# Nanobody mutants against a bacterial HMA domain-containing protein

Target, a bacterial HMA domain-containing protein: MIEFTIPDMTCGHCVSAISEALTAVDENCEIEFDLLNHQITVNSHNTPQQLINALTEAGYPPTISDN

Starting nanobody: EVKLVESGGGLVQPGGSLRLSCAASGGNGAIIVEGWYRQTPGKQRDLVADIFPDGNIPYGDSVKGRFTISRDNTKNTVYLQMNSLKPEDTAVYYCARLLVWPAGGRLIVQRYWGQGTQVTVSS

The two are predicted to dock like this:
């Protein structure tokens, strides 16, 4: 599971766009959204870089969270 | 858990029509997107049509004008009307739903797929 911080994720419309971008890469991924903290957690078989590329192309450039 | 069941596939002549149905049962999430995708052997699944909550309905470029997606809310069923079918429309057609539900102050999103129904367009 990988946690991303997405500063531009500020509203409910972002959930649909981000979900579509990630499920296009991994059709079976599970995504958990924490809108208050601008974070998502992704359970995917794809590499972190593939997920980062998809999110960036959708307009939501992420960083990997250190937690 | 969500269960999606496709029906209506089969063999049809070029220029013909088919209507696919996707009945959903179970699950407790809200629907973000529901739609149809198709896959030919050795290729990725391609978008055929999606219905968004705001009423936006994007179609794949190759089916635009020939296919129509619709929803019957009373039956929790999504349909794909396929007209003017071509041999290149031959594929396994999958219905899909993208669901969201709250869990402890977070939102969980997951896509669910049906089993697929074969559509073959051939002389």
């Amino acid at each position: 599971m990988i946690e991303f911080t997405i500063p531009d994720m500020t509203c409910g419309h972002c959930v649909s766009a981000i979900s579509e971008a990630l499920t296009a890469v991994d059709e079976n991924c599970e995504i958990e959204f924490d809108l208050l903290n601008h974070q998502i957690t992704v359970n995917s078989h794809n590499t972190p870089q593939q997920l980062i590329n998809a999110l960036t192309e959708a307009g939501y450039p992420p960083t990997i969270s250190d937690n | 858990e969500v269960k999606l069941v496709e029906s209506g596939g089969g063999l049809v002549q070029p220029g013909g029509s088919l209507r696919l149905s996707c009945a959903a049962s179970g699950g407790n999430g809200a629907i973000i997107v529901e739609g149809w995708y198709r896959q030919t052997p050795g290729k990725q699944r391609d978008l055929v049509a999606d219905i968004f909550p705001d009423g936006n309905i994007p179609y794949g470029d190759s089916v635009k004008g020939r296919f129509t997606i619709s929803r019957d809310n009373t039956k929790n069923t999504v349909y794909l009307q396929m007209n003017s079918l071509k041999p290149e429309d031959t594929a396994v057609y999958y219905c899909a739903r993208l669901l969201v539900w709250p869990a402890g102050g977070r939102l969980i999103v997951q896509r669910y797929w049906g089993q697929g129904t074969q559509v073959t367009v051939s002389s």

The site on the target comprised a helical face (Val15, Ser16, Ser19, Glu20, Thr23), a loop (Glu27 to Cys29), a strand (Glu30, Ile31, Glu32, Phe33, Asp34) and the helical Leu35 just beyond. All structures and binding effects here were inferred by computation, not observed.

Numbering is sequential along each chain, not by an antibody scheme. Every mutation was made in the nanobody, and each mutant was compared with its parent sequence, the best design up to that point.

1. Lysine went in place of Arg106 in CDR3, whose contacts were unknown because the starting nanobody could not be placed reliably. The predicted hold on the target stayed about as it was, and the parent sequence was kept. Lys106 lay against target Glu32 and Asp34, preserving a positive charge beside these acids.

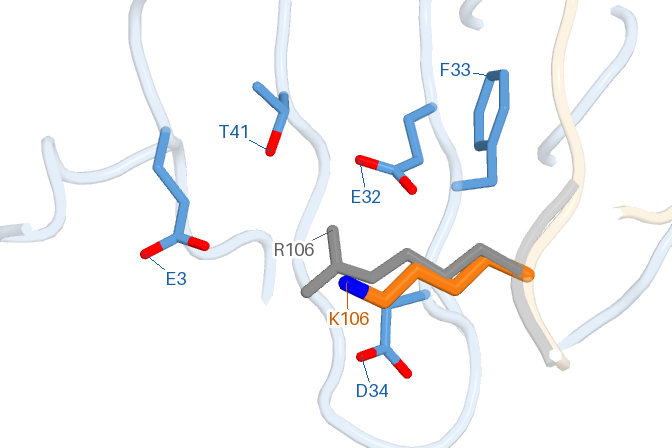
Lysine in place of Arg106, with the old side chain gray, the new one orange, and target residues, including Glu32 and Asp34, blue. Here and below, any dashes link polar atoms that lie close in one sampled model; the description keeps to bonds found in a majority of the models.

2. Arginine went in place of both Val33 (CDR1) and Gln110 (CDR3), neither of which had defined contacts. The computed verdict was stabilizing for binding, and this became the parent sequence. Arg33 formed a salt bridge with target Glu20, while Arg110 grazed target Glu30. Added positive charge plausibly suited the acidic surface, though neither mutation was isolated.

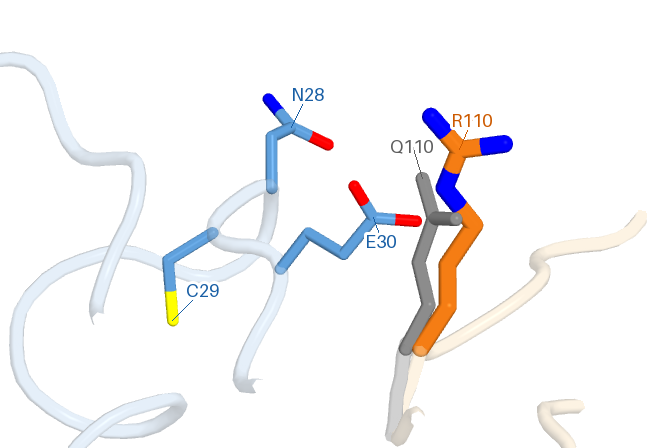
Arginine in place of Gln110, with target Asn28, Cys29 and Glu30.

3. Asparagine went in place of Arg33, the salt-bridge partner of target Glu20. Predicted recognition was greatly improved, and the mutation was carried forward. Asn33 only brushed Glu20, but nanobody framework residue Trp113 gained a hydrogen bond to target Asn28. The shorter polar side chain may have let the nanobody seat better, outweighing the lost bridge.

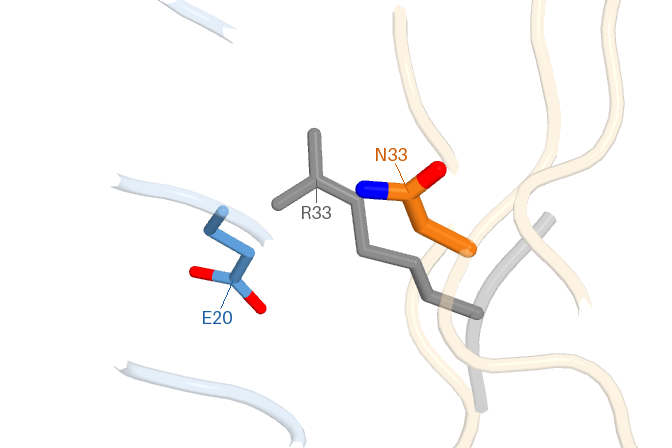
Asparagine in place of Arg33, with target Glu20.

4. Tyrosine in place of Leu98, a CDR3 residue resting on target Ser19, was evaluated, and the computed call was strongly unfavorable. No reliable binding arrangement emerged, perhaps because the ring crowded the helix. Leu98 stayed.

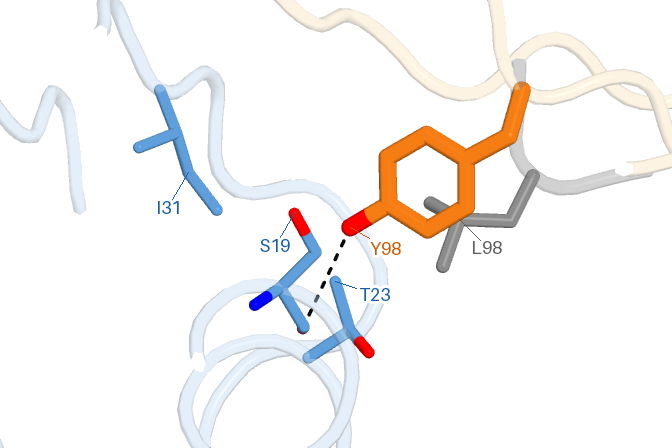
Tyrosine in place of Leu98, with target Ser19, Thr23 and Ile31.

5. Arginine went in place of Asn33, which brushed target Glu20, and aspartate in place of Arg106, which formed salt bridges with target Glu32 and Asp34. The prediction was a large regression from the parent sequence, which was kept. The complex became uncertain. Asp106 was probably repelled by the acids, but the pair also undid mutant 3.

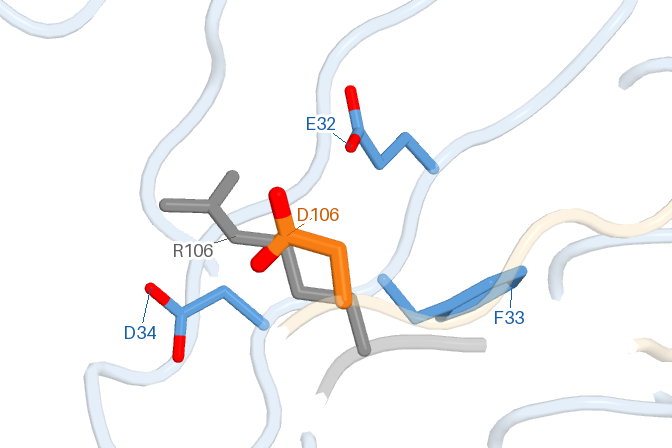
Aspartate in place of Arg106, with target Glu32, Phe33 and Asp34.

6. Phenylalanine went in place of Leu98, which touched target Ser19, and leucine in place of Ile108 (CDR3), which lay against target Glu30 and Glu32. The predicted hold was far looser, and neither was kept. The nanobody had no dependable placement. As in mutant 4, a ring at position 98 was suspect, although Leu108 may have contributed.

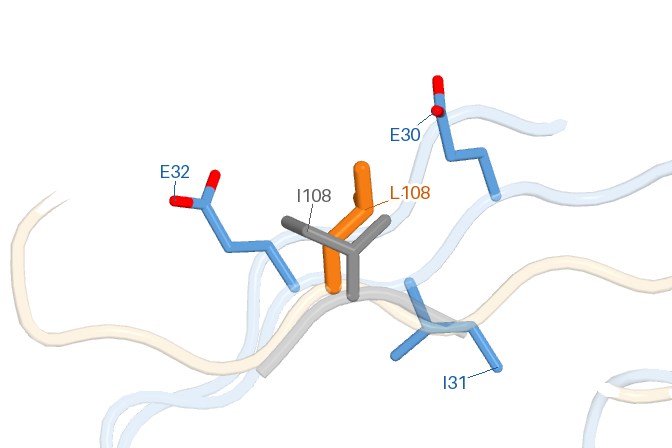
Leucine in place of Ile108, with target Glu30, Ile31 and Glu32.

7. Arginine went in place of Pro58 (CDR2), which had no lasting target contact, and phenylalanine in place of Ile108, which touched target Glu30 and Glu32. The modelled verdict was stabilizing, and both entered the parent sequence. Arg58 formed a salt bridge with target Glu20, Phe108 rested on Glu32, and nanobody Arg110 now packed and paired with Glu30. The new charge pairs offered a likely explanation, but the credit could not be divided.

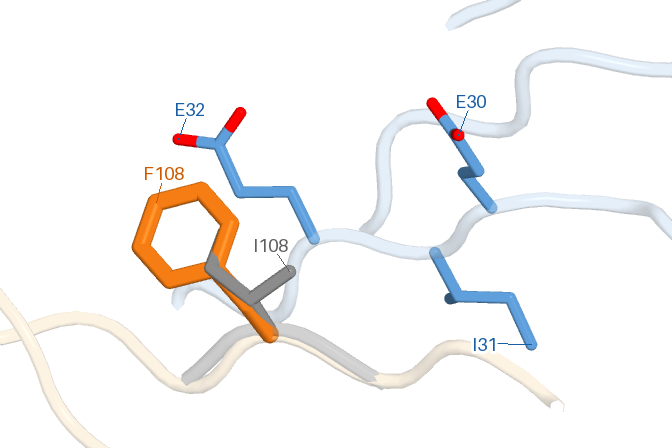
Phenylalanine in place of Ile108, with target Glu30, Ile31 and Glu32.

8. Serine went in place of Phe108, which rested on target Glu32, and glycine in place of Arg110, the partner of target Glu30. Predicted recognition was far poorer, and the parent sequence stood. Ser108 merely grazed target Ile31 and Glu32, and Gly110 made no consistent contact. Lost packing, lost charge and a more flexible backbone could all have mattered.

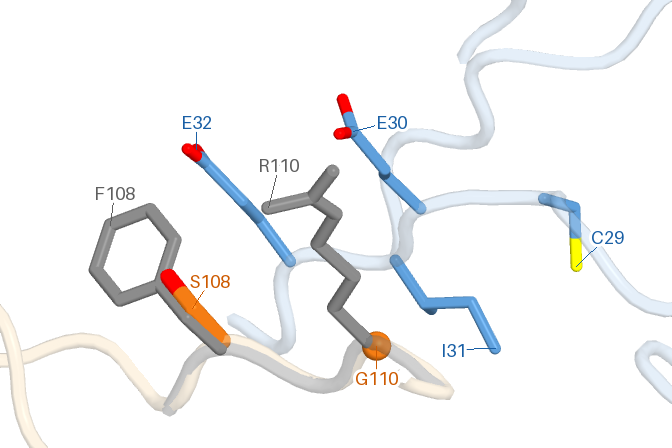
Serine in place of Phe108 and glycine in place of Arg110, with target Cys29 to Glu32.

9. Asparagine went in place of Arg106, which paired with target Glu32 and Asp34, and tryptophan in place of Leu107 (CDR3), which met target Phe33 through packing and a backbone hydrogen bond. The computed call was neutral, so neither was adopted. Asn106 hydrogen-bonded to Glu32 and lay along target Glu32 to Asp34. Trp107 kept the leucine's contacts and reached target Leu35. These gains may have offset the lost salt bridges, as may a new hydrogen bond from nanobody Arg111 to the backbone of target Glu27.

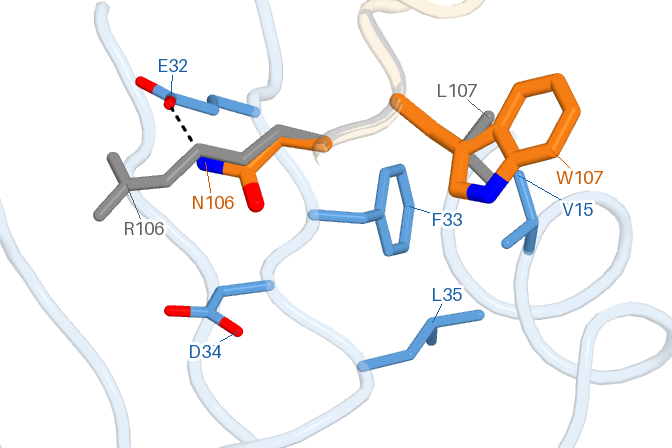
Asparagine in place of Arg106 and tryptophan in place of Leu107, with target Glu32 to Leu35.

10. Arginine went in place of Asn33, lightly touching target Glu20, and histidine in place of Arg106, paired with target Glu32 and Asp34. This was a predicted regression and was dropped. His106 made contacts like those of Asn106. Arg33 regained its bridge, but nanobody Phe52 lost its packing against Glu20. Read alongside mutant 3, this suggested that Arg33 disturbed the fit around that acid.

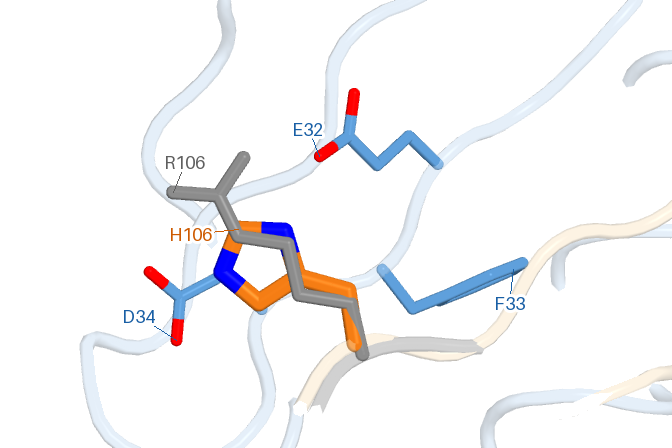
Histidine in place of Arg106, with target Glu32, Phe33 and Asp34.

11. Asparagine went in place of Val109 (CDR3), which nestled among target Ser19, Ile31 and Phe33 and shared a backbone hydrogen bond with Ile31. The modelled hold was far looser, and valine stayed. No trustworthy complex resulted, probably because a polar amide suited this largely hydrophobic pocket poorly.

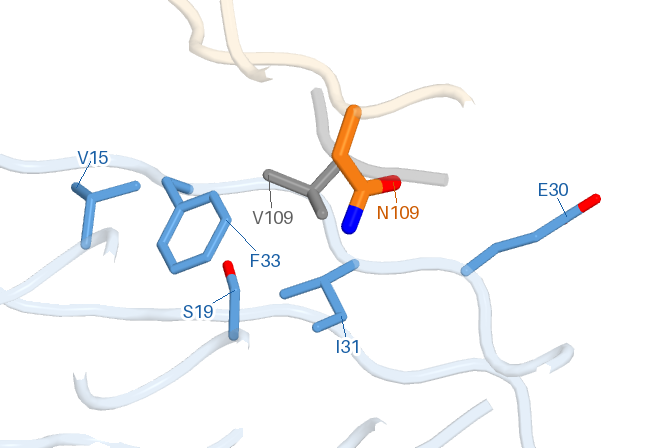
Asparagine in place of Val109, with target Ser19, Ile31 and Phe33.

12. Isoleucine went in place of Val109, in the same pocket between helix and strand. The predicted verdict was strongly destabilizing, and the parent sequence remained. Ile109 kept valine's contacts and added target Val15, so its contacts alone did not explain the loss. Nanobody Asp50 came close to target Glu20, hinting that the extra bulk shifted like charges together.

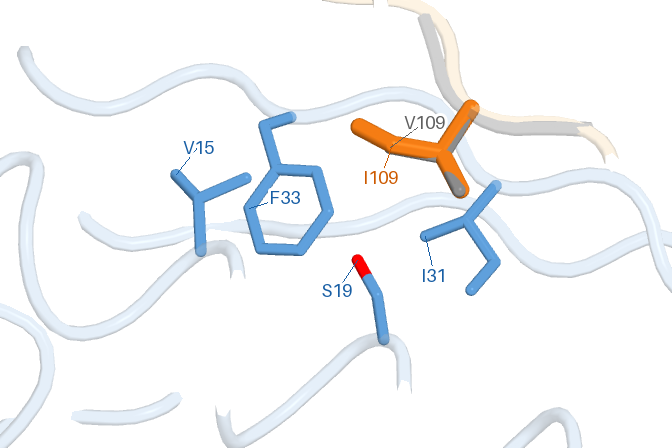
Isoleucine in place of Val109, with target Val15, Ser19, Ile31 and Phe33.

13. Lysine went in place of Arg106, which bridged target Glu32 and Asp34, and methionine in place of Leu107, which lay on target Phe33. Predicted recognition roughly equalled that of the parent sequence, which was retained. Lys106 touched both acids but paired only with Glu32. Met107 lost the packing yet kept the backbone bond to Phe33, which may have been the more important contact.

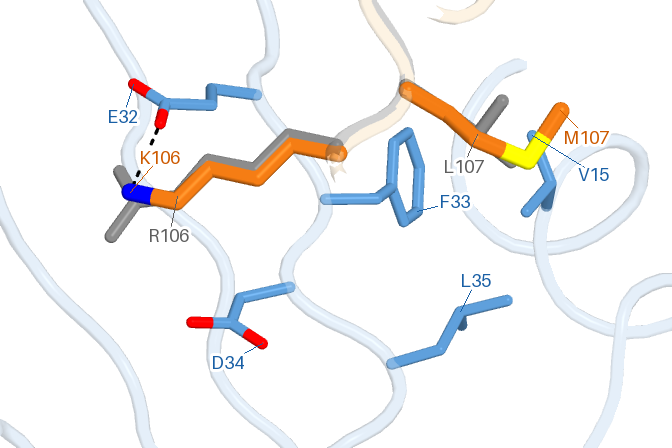
Lysine in place of Arg106 and methionine in place of Leu107, with target Glu32 to Leu35.

14. Tryptophan in place of Leu107 was evaluated with isoleucine in place of Val109, at the positions backbone-bonded to target Phe33 and Ile31. The computed call was strongly unfavorable, and both were discarded. The binding geometry was unresolved. Ile109 was the likelier cause, given mutants 9 and 12.

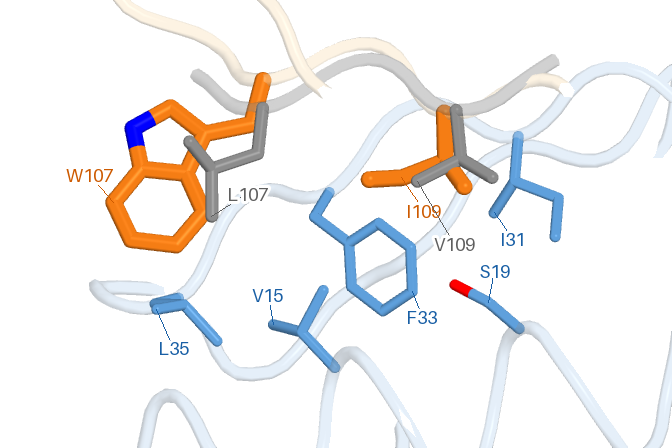
Tryptophan in place of Leu107 and isoleucine in place of Val109, with target Ile31, Phe33 and Leu35.

15. Tyrosine went in place of Leu107 and proline in place of Val109, both of which had touched target Phe33. The prediction was a large regression, leaving the parent sequence unchanged. No credible placement was found. Proline lacks a backbone amide hydrogen and probably disrupted pairing with target Ile31, although Tyr107 was not tested alone.

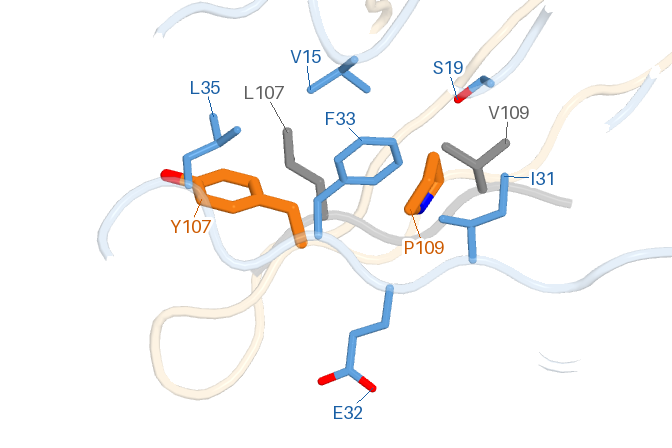
Tyrosine in place of Leu107 and proline in place of Val109, with target Ile31, Phe33 and Leu35.

16. Histidine went in place of Arg106, the partner of target Glu32 and Asp34, and isoleucine in place of Phe108, which rested on Glu32. The expected hold was about unchanged, and the parent sequence stayed. His106 hydrogen-bonded to Glu32 and lay along the strand, while Ile108 touched target Glu30 and Glu32. Nanobody Arg110 lost its bridge to Glu30, so other contacts could apparently stand in for these charge pairs.

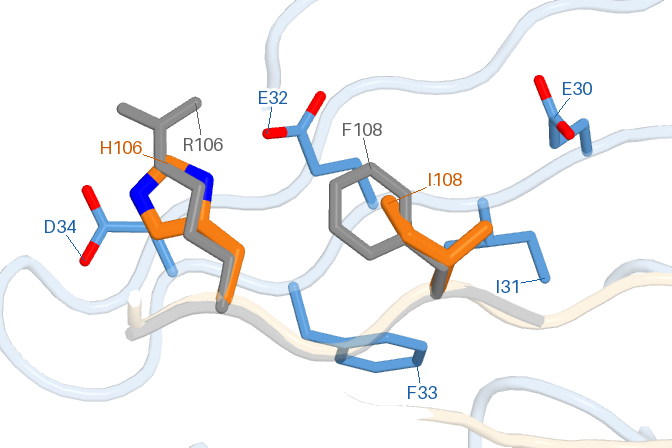
Histidine in place of Arg106 and isoleucine in place of Phe108, with target Glu30 to Asp34.

17. Tyrosine went in place of both Arg58 and Arg110, which paired with target Glu20 and Glu30, respectively. The computed verdict was strongly destabilizing, and the arginines stayed. Tyr58 made no lasting contact, and Tyr110 lay against Glu30 with no charge to offer. Removing both salt bridges together was the probable cost.

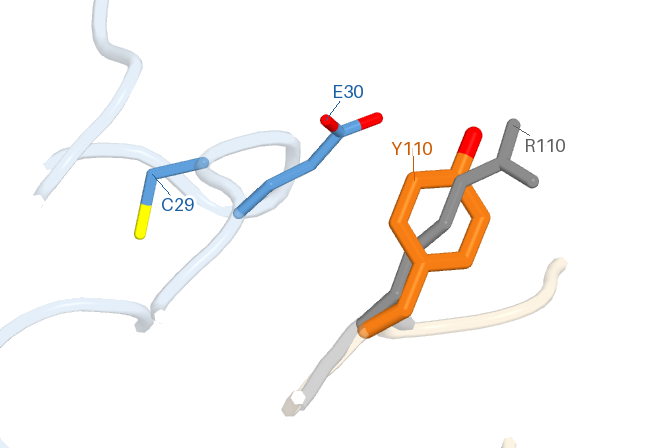
Tyrosine in place of Arg110, with target Cys29 and Glu30.

18. Leucine went in place of Val109, seated among target Ser19, Ile31 and Phe33, and asparagine in place of Arg110, paired with target Glu30. Predicted recognition was far poorer, and neither was kept. The complex was too uncertain to assign contacts. An overfilled pocket, the lost charge or both may have been responsible.

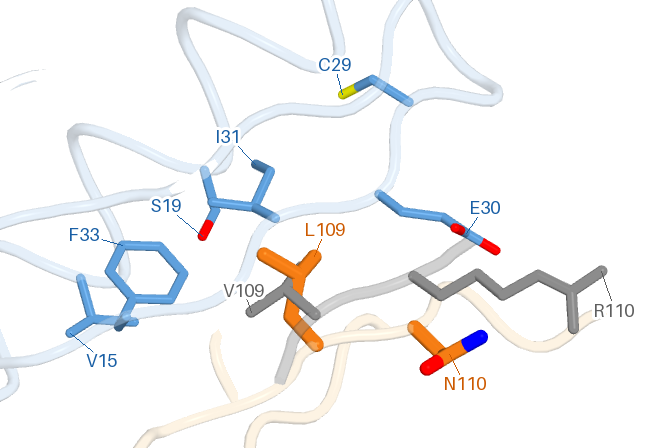
Leucine in place of Val109 and asparagine in place of Arg110, with target Ser19, Glu30, Ile31 and Phe33.

The best design overall was mutant 7: EVKLVESGGGLVQPGGSLRLSCAASGGNGAIINEGWYRQTPGKQRDLVADIFPDGNIRYGDSVKGRFTISRDNTKNTVYLQMNSLKPEDTAVYYCARLLVWPAGGRLFVRRYWGQGTQVTVSS

It carried asparagine in place of Val33, phenylalanine in place of Ile108, and arginine in place of both Pro58 and Gln110. Its predicted binding was far better than that of the start, with moderate confidence in the modelled interface.

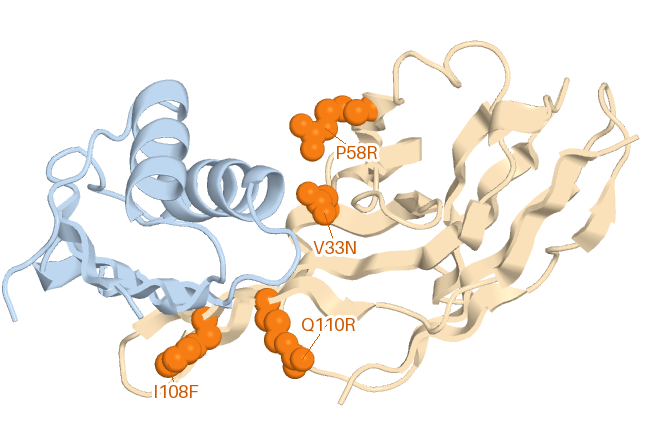
The final complex, with the target pale blue, the nanobody pale orange and side chains differing from the start as orange spheres.

Overall, the predictions favored a CDR3 running along the target strand, with backbone hydrogen bonds from nanobody positions 107 and 109 to target Phe33 and Ile31. They favored small, hydrophobic valine at 109 and leucine at 98, since every mutant replacing either fared far worse. Position 108 accepted bulky, hydrophobic phenylalanine or isoleucine. In paired mutations, 107 tolerated tryptophan or methionine, and 106 tolerated lysine, histidine or asparagine, all able, like arginine, to donate hydrogen bonds to target Glu32.

Around this core, the predictions favored nanobody arginines at 58 and 110, facing target Glu20 and Glu30, and asparagine over arginine at 33. Nanobody Ile32, Phe52 and Arg111 met target Ser16, Glu20 and Thr23, respectively, and nanobody Trp113 met the target loop. The models argued against rings at 98 and larger, polar or proline residues at 109. On the evidence of double mutants only, they also disfavored an acid at 106, small residues at 108 and 110 together, and losing the arginines at both 58 and 110.